# Mutations in a minibinder against a Desulfinacum tetratricopeptide repeat protein

Target, a tetratricopeptide repeat-containing protein from Desulfacinum (possibly a single domain): MKPQLRTVCLQVLTLFTASVLAGCAPRTMVSLPGPWTPAPRGPAVEAPREAIPAPPARGEIREEDIESPAEGPALKKAPEPSPQYLASLRLVEEGDRALGSGDVDGAVALYEQAVQVDGYNGRAFLGLAKAWRAKGFAARSLEFARKAEILLQHDPARLKETYLLEADLYGRLGDASMEAAYQRKAQRLP

Starting minibinder, 63 residues: GLSPGELQAFQQALVRMEQQAREAEELLANATGDGDREVLREKAEYHRRLVRDHRRRIARLSQ

Co-folded model of the target and the binder:
Amino acid sequence: MKPQLRTVCLQVLTLFTASVLAGCAPRTMVSLPGPWTPAPRGPAVEAPREAIPAPPARGEIREEDIESPAEGPALKKAPEPSPQYLASLRLVEEGDRALGSGDVDGAVALYEQAVQVDGYNGRAFLGLAKAWRAKGFAARSLEFARKAEILLQHDPARLKETYLLEADLYGRLGDASMEAAYQRKAQRLP
Amino acid sequence: GLSPGELQAFQQALVRMEQQAREAEELLANATGDGDREVLREKAEYHRRLVRDHRRRIARLSQ
Repeated sequence: MKPQLRTVCLQVLTLFTASVLAGCAPRTMVSLPGPWTPAPRGPAVEAPREAIPAPPARGEIREEDIESPAEGPALKKAPEPSPQYLASLRLVEEGDRALGSGDVDGAVALYEQAVQVDGYNGRAFLGLAKAWRAKGFAARSLEFARKAEILLQHDPARLKETYLLEADLYGRLGDASMEAAYQRKAQRLP
Repeated sequence: GLSPGELQAFQQALVRMEQQAREAEELLANATGDGDREVLREKAEYHRRLVRDHRRRIARLSQ
């Protein structure tokens, strides 16, 4: 039939697997490798694994969910203190304590629970980004930092923290241009 | 002290987490390779722990 078409399809699948790479590849993983994924050999950017991540293809925040809340006040005004947000914040605070004590895997589990309780809690995604950076997975960390950035537009202190984190992550990934850009974004915030 | 709304939020999240744990167990039960089985066992164990810890949290905070 068309070997060229099959080859292209296989290459596309390989690229998706390589993009998912971060889950199992030398980089990391598409999967949300929480503690449930086998520990990547550090610094495993990843060896590829069966990194088919439960949340990753769609994530815990779907693209539609981001778009829906983003068009309204959620991105520019503080979210109202819904019961979901308040419950989620309890888990974020517990995760922050775990992370500060060096229990990075426990922190990831707590932040993931916080996202399950309220998928729009940008502080939970900021926590995930910090925890995955601590595990040495810069690309995974950056994915969460970008979600946090979208959700924290109303919170300049957390947004500044997120920009500084993104700058550091771009530096670790070898992108000095983006590193500098995000440092400048952070400097514009109080 | 959880408010009733906060308790409901935890309970709704528990339903989703229980579904994730069931899905992880099904993947493990259908695993055919030793390497895949080990990865899926760790995934199922992780989700079981999340459900257990979340249930304990609800019980503690409901008192």

The site comprised a helical target surface, including A87, R90, L91, E94, Q113, Q116 and V117, and a loop carrying W36. The binder's first helix lay against A87, R90 and V117, and its second ran from W36 toward Q113 and E94. All structures and outcomes came from computation, with no experimental measurement. Each design was built on and compared with the template, the best design up to that point. Mutated positions always belong to the binder.

## F10→I and K43→I

This design scored far below the template. F10 had packed against target A87, R90, L91 and V117, and K43 against target W36. The mutant had no reliable pose, so its contacts could not be read, and neither mutation could be blamed individually.

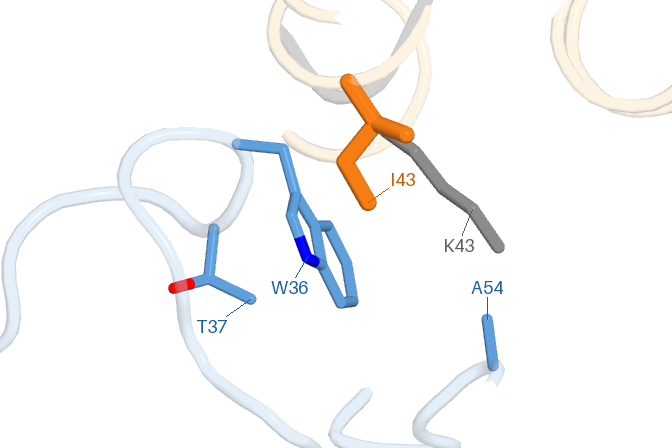
K43→I is overlaid on the earlier pose near target W36, T37 and A54, with the old side chain gray, the new one orange and target residues blue. In every panel, a dashed line is a polar contact in that particular model; the text goes by what most predictions agree on, which may be fewer bonds.

## V39→I and K43→V

Predicted binding was greatly reduced. V39 had only grazed target W36 and R49, and the mutant could not be placed with confidence. Both designs so far had put a β-branched residue at 43, which may suit a helix and the neighboring tryptophan less well than lysine, although neither isolated that change.

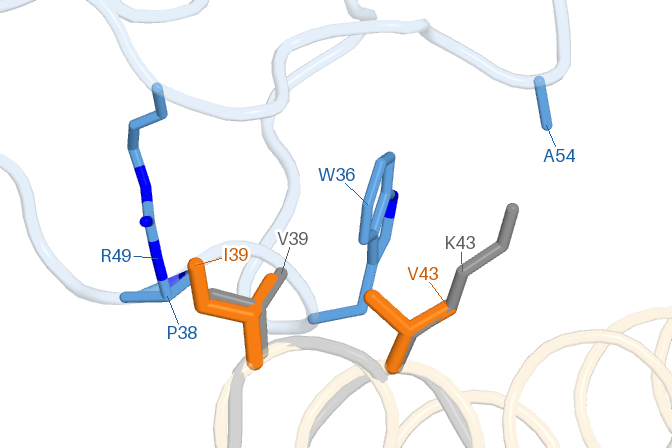
V39→I and K43→V are overlaid on the earlier pose near target W36, P38 and R49.

## K43→Y

The single mutant strongly underperformed in silico. Tyrosine kept the contact with target W36 and added L32 and P33. Binder E38 also gained a salt bridge to target R41, while binder V39 and L50 reached W36 and E112, respectively. These gains did not explain the result. Lysine's flexibility or charge may matter here, since all three replacements lacked both.

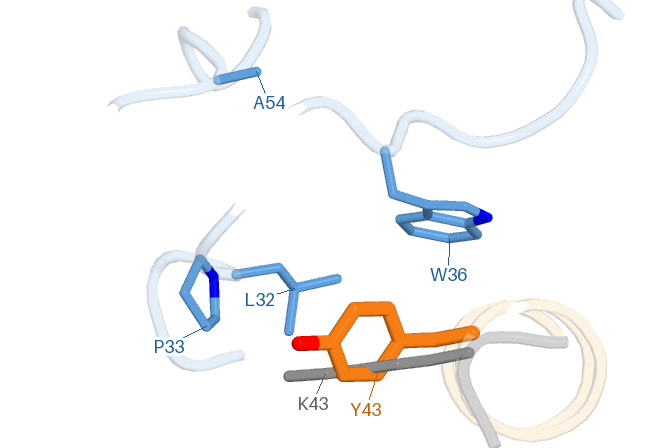
K43→Y is shown with target L32, P33 and W36.

## G5→I and E6→V

The pair was computed to be highly unfavorable. I5 packed on target P83, which glycine had scarcely reached. V6 retained target L86 and A87 but lost the glutamate's P83 contact and its salt bridge to R90. The binder shifted, gaining a hydrogen bond from Q12 to target Q84 but losing packing at target Q116 and A109. The missing salt bridge was a plausible cause, though not separable from the added bulk at 5.

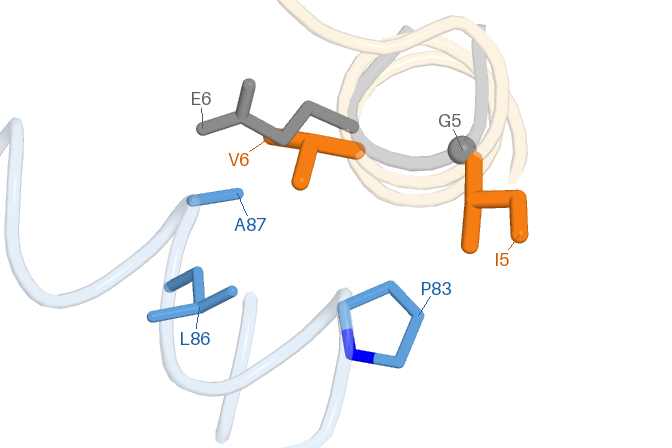
G5→I and E6→V are shown with target P83, L86 and A87, with the old binder overlaid on the new pose.

## F10→L

Predicted binding was essentially unchanged, and F10 was retained. In a shifted pose, leucine packed on target A87 and V117 but no longer on R90 or L91. This suggested that a smaller aliphatic side chain could cover the important part of this hydrophobic patch.

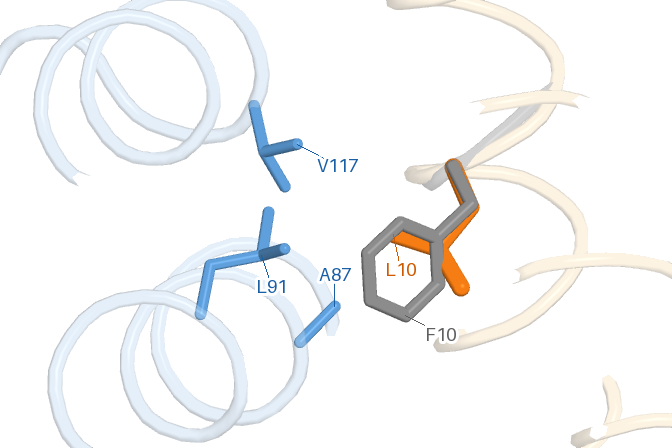
F10→L is shown with target A87, L91 and V117, with the old binder overlaid on the new pose.

## R16→E

This mutant scored below the template. R16, in the first helix, had hydrogen-bonded to the backbone of target Q116, whereas glutamate made only marginal contact and the pose moved. A carboxylate cannot donate a hydrogen bond to a backbone carbonyl, which probably accounted for the loss.

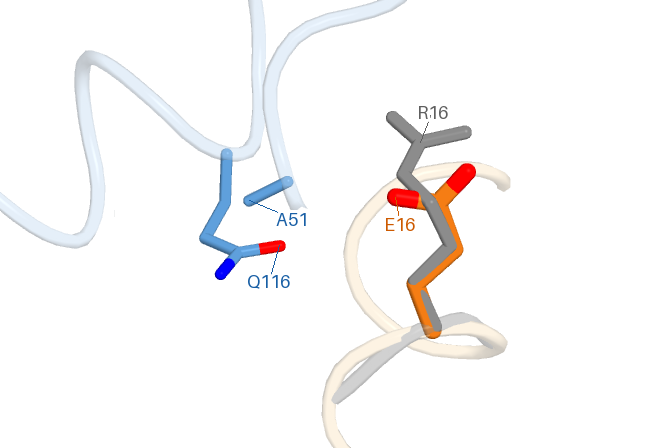
R16→E is shown with target A51 and Q116, with the old binder overlaid on the new pose.

## R57→H

Predicted binding improved, and this design became the template. R57, late in the second helix, had packed on target L91, formed a salt bridge with E94 and hydrogen-bonded to Q113. Histidine kept L91, hydrogen-bonded to E94 and released Q113.

As the binder shifted, its G1 backbone gained a hydrogen bond to target R90, and its L50 packed on E112 and Q116. Some contacts were lost, including the hydrogen bond from binder Y46 to target E112. The shorter side chain may have let the helices settle more favorably, outweighing the lost salt bridge.

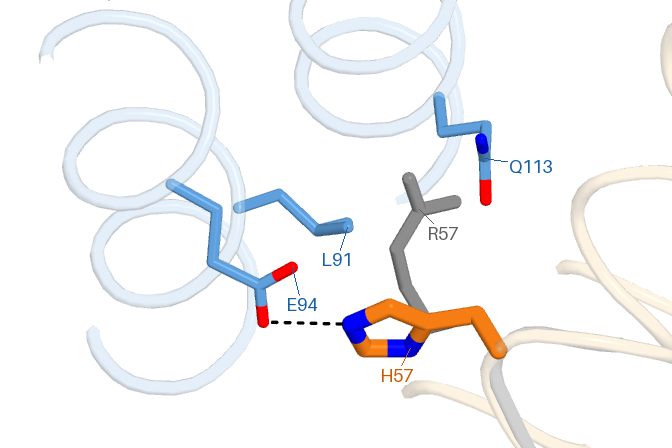
R57→H is shown with target L91, E94 and Q113, with the old binder overlaid on the new pose.

## Q12→E

The mutation was computed to be neutral and was not kept. Although the pose shifted, both residues merely brushed target Q84, so the new charge had no close partner.

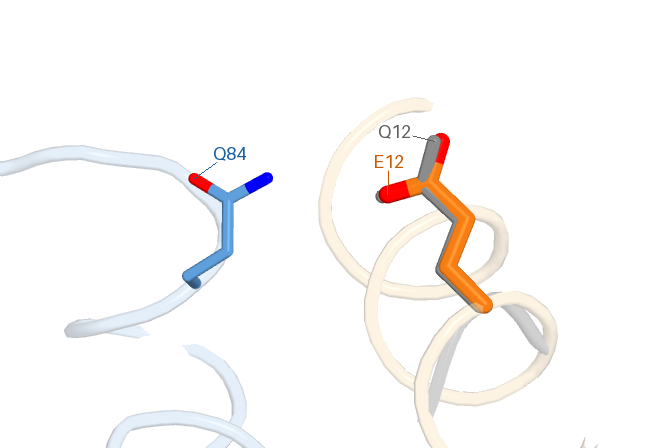
Q12→E is shown with target Q84, with the old binder overlaid on the new pose.

## F10→L and H57→S

This design outperformed the template in silico, and both mutations were carried forward. L10 again packed on target A87 and V117 without reaching R90 or L91. S57 gave up histidine's contacts with target L91 and E94 and hydrogen-bonded to Q113. Binder L61 now packed on E94, while L50 lost target E112.

The earlier neutrality of F10→L pointed toward serine as the source of the gain. That comparison had been made with R57 present, however, so the two smaller side chains may have acted together.

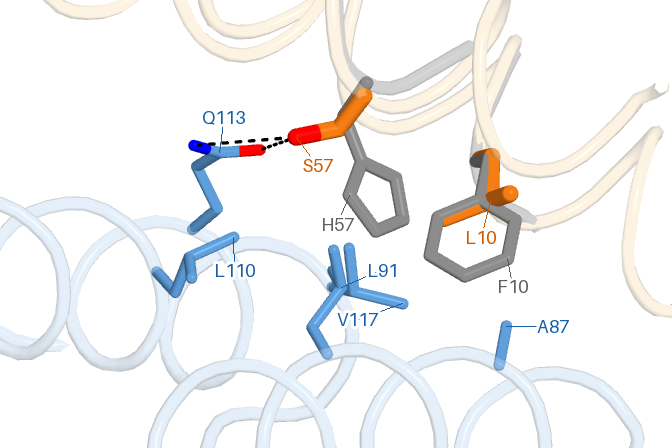
F10→L and H57→S are shown with target A87, L91, Q113 and V117, with the old binder overlaid on the new pose.

## Q12→E with L10 and S57

On the new template, Q12→E left predicted binding about the same and was not adopted. The pose moved, but position 12 stayed at the fringe of target Q84.

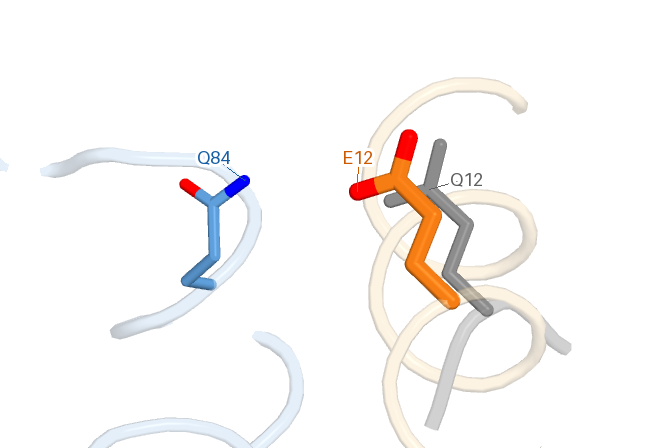
Q12→E is shown beside target Q84.

## E23→L

This design scored level with the template and was set aside. The pose shifted, but neither residue at this first-helix position contacted the target consistently, leaving leucine no evident surface to bury.

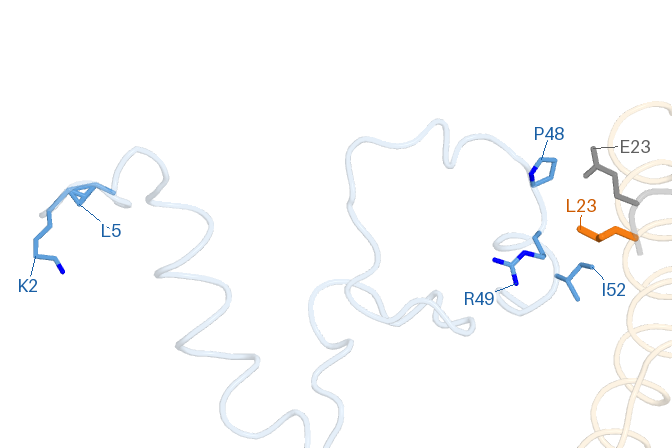
E23→L is shown with target P48, R49 and I52.

## E23→R and L61→P

Together these mutations sharply reduced predicted binding. R23 made only faint contact with target E64, and P61 lost leucine's packing on E94. The pose shifted, and binder L50 regained target E112. Because proline disrupts helices and position 23 had tolerated leucine, L61→P was the likelier cause, though it was not tested alone.

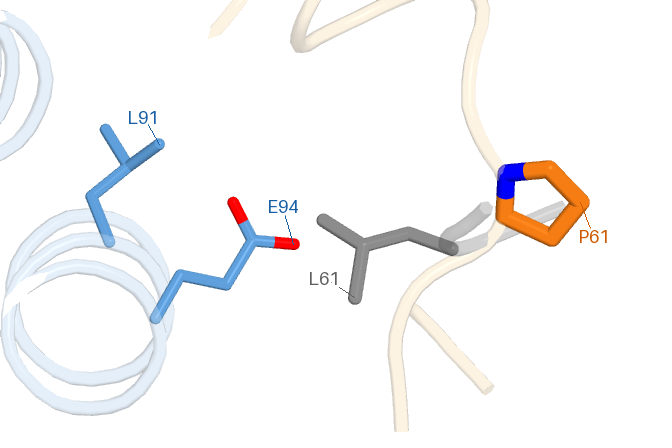
L61→P is shown with target L91 and E94.

## L2→W

Tryptophan in the N-terminal loop was computed to be unfavorable. It kept leucine's packing on target R90 and added A87, but binder L61 lost target E94. The larger ring may have disturbed the seating of the adjacent helix ends.

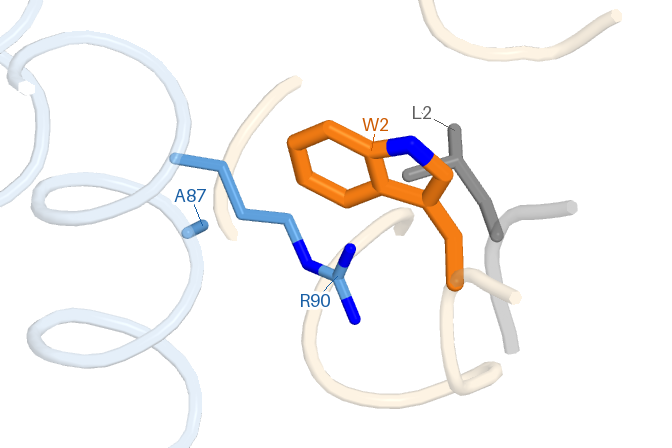
L2→W is shown with target A87 and R90.

## Q20→R and E42→R

The double mutant performed comparably to the template in silico and was not kept. R20 hydrogen-bonded to target Q116, which Q20 had only skimmed in the template. R42 lost glutamate's slight contact with target W36 and A39. In the shifted pose, binder L50 gained target E112 and L61 lost E94. These changes may have canceled, or each may have mattered little.

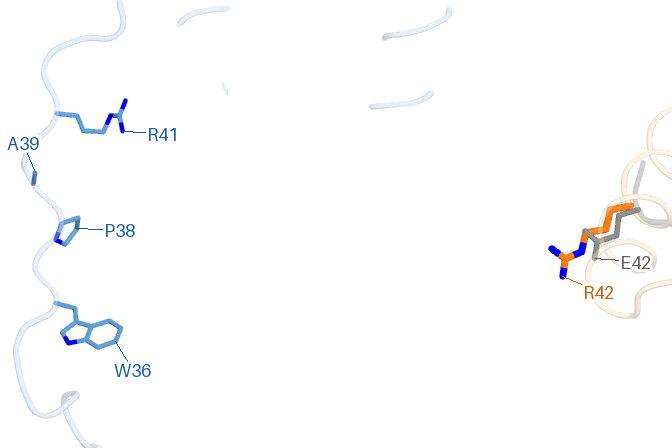
E42→R is shown with target W36, P38, A39 and R41.

## L10→H and S57→R

This combination scored far below the template. H10 packed on target A87 and L91 but left V117. R57 recovered its L91 packing and E94 salt bridge, but serine's hydrogen bond to Q113 was gone. Binder G1 and L2 lost target R90 and L61 lost E94, although E6 gained P83. A polar ring on a hydrophobic patch and a long side chain at 57 could both have contributed.

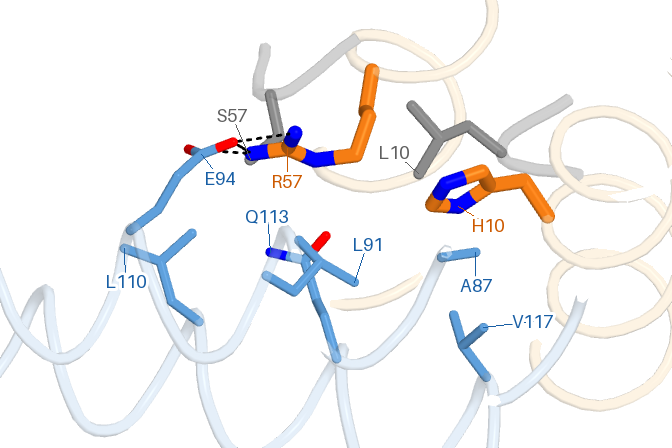
L10→H and S57→R are shown with target A87, L91, E94, Q113 and V117.

## L10→W and E42→L

Predicted binding fell steeply, and no dependable pose emerged. L10 had packed on target A87 and V117, whereas E42 had been peripheral to W36 and A39. Crowding by tryptophan seemed the more plausible explanation, but the mutations were not separated.

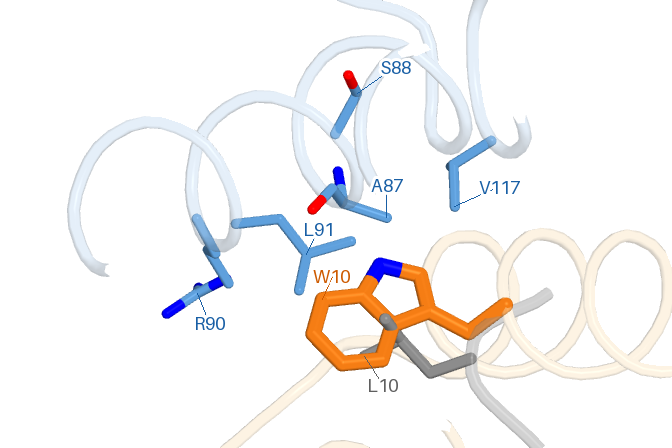
L10→W is shown with target A87, S88, R90, L91 and V117.

## Final design

The best design carried F10→L and R57→S, the latter reached by way of histidine. It scored far above the starting binder and had a confidently predicted interface.

Final sequence: GLSPGELQALQQALVRMEQQAREAEELLANATGDGDREVLREKAEYHRRLVRDHRRSIARLSQ

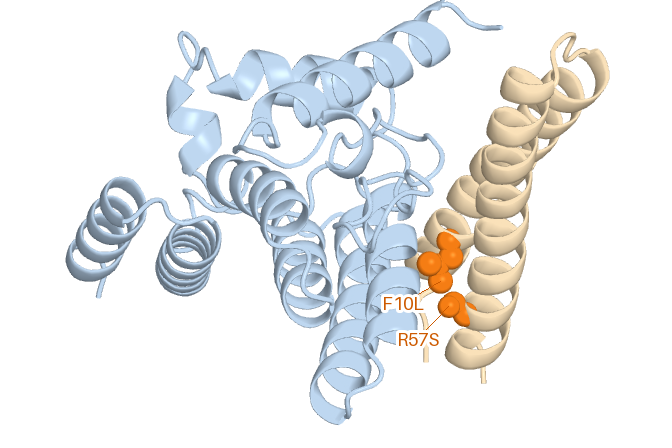
The final complex is shown with the target pale blue, the binder pale orange and side chains that differ from the start as orange spheres.

## What the target favors

On the binder's first helix, the predictions favored an acidic residue at 6 paired with target R90, a moderately sized hydrophobe at 10 over A87 and V117, and arginine at 16 bonding to the Q116 backbone. In the preceding loop, leucine was preferred to tryptophan at 2, beside target R90.

On the second helix, the best model placed binder K43 and Y46 against target W36, with a salt bridge from binder E38 to target R41. Binder L50 packed on Q113 and Q116, and H54 and S57 hydrogen-bonded to Q113. A short polar residue was favored at 57, with binder R60 and L61 engaging target E94. Of these positions, 38, 46, 50, 54 and 60 were never mutated, so their roles rested on modeled contacts alone.

The predictions argued against tyrosine at 43 and glutamate at 16. On the weaker evidence of paired mutations, they also disfavored β-branched residues at 43, hydrophobic replacements at 5 and 6, isoleucine, histidine or tryptophan at 10, and proline at 61. The single mutations at peripheral positions 12 and 23 made little difference, and added contacts alone did not ensure better predicted binding.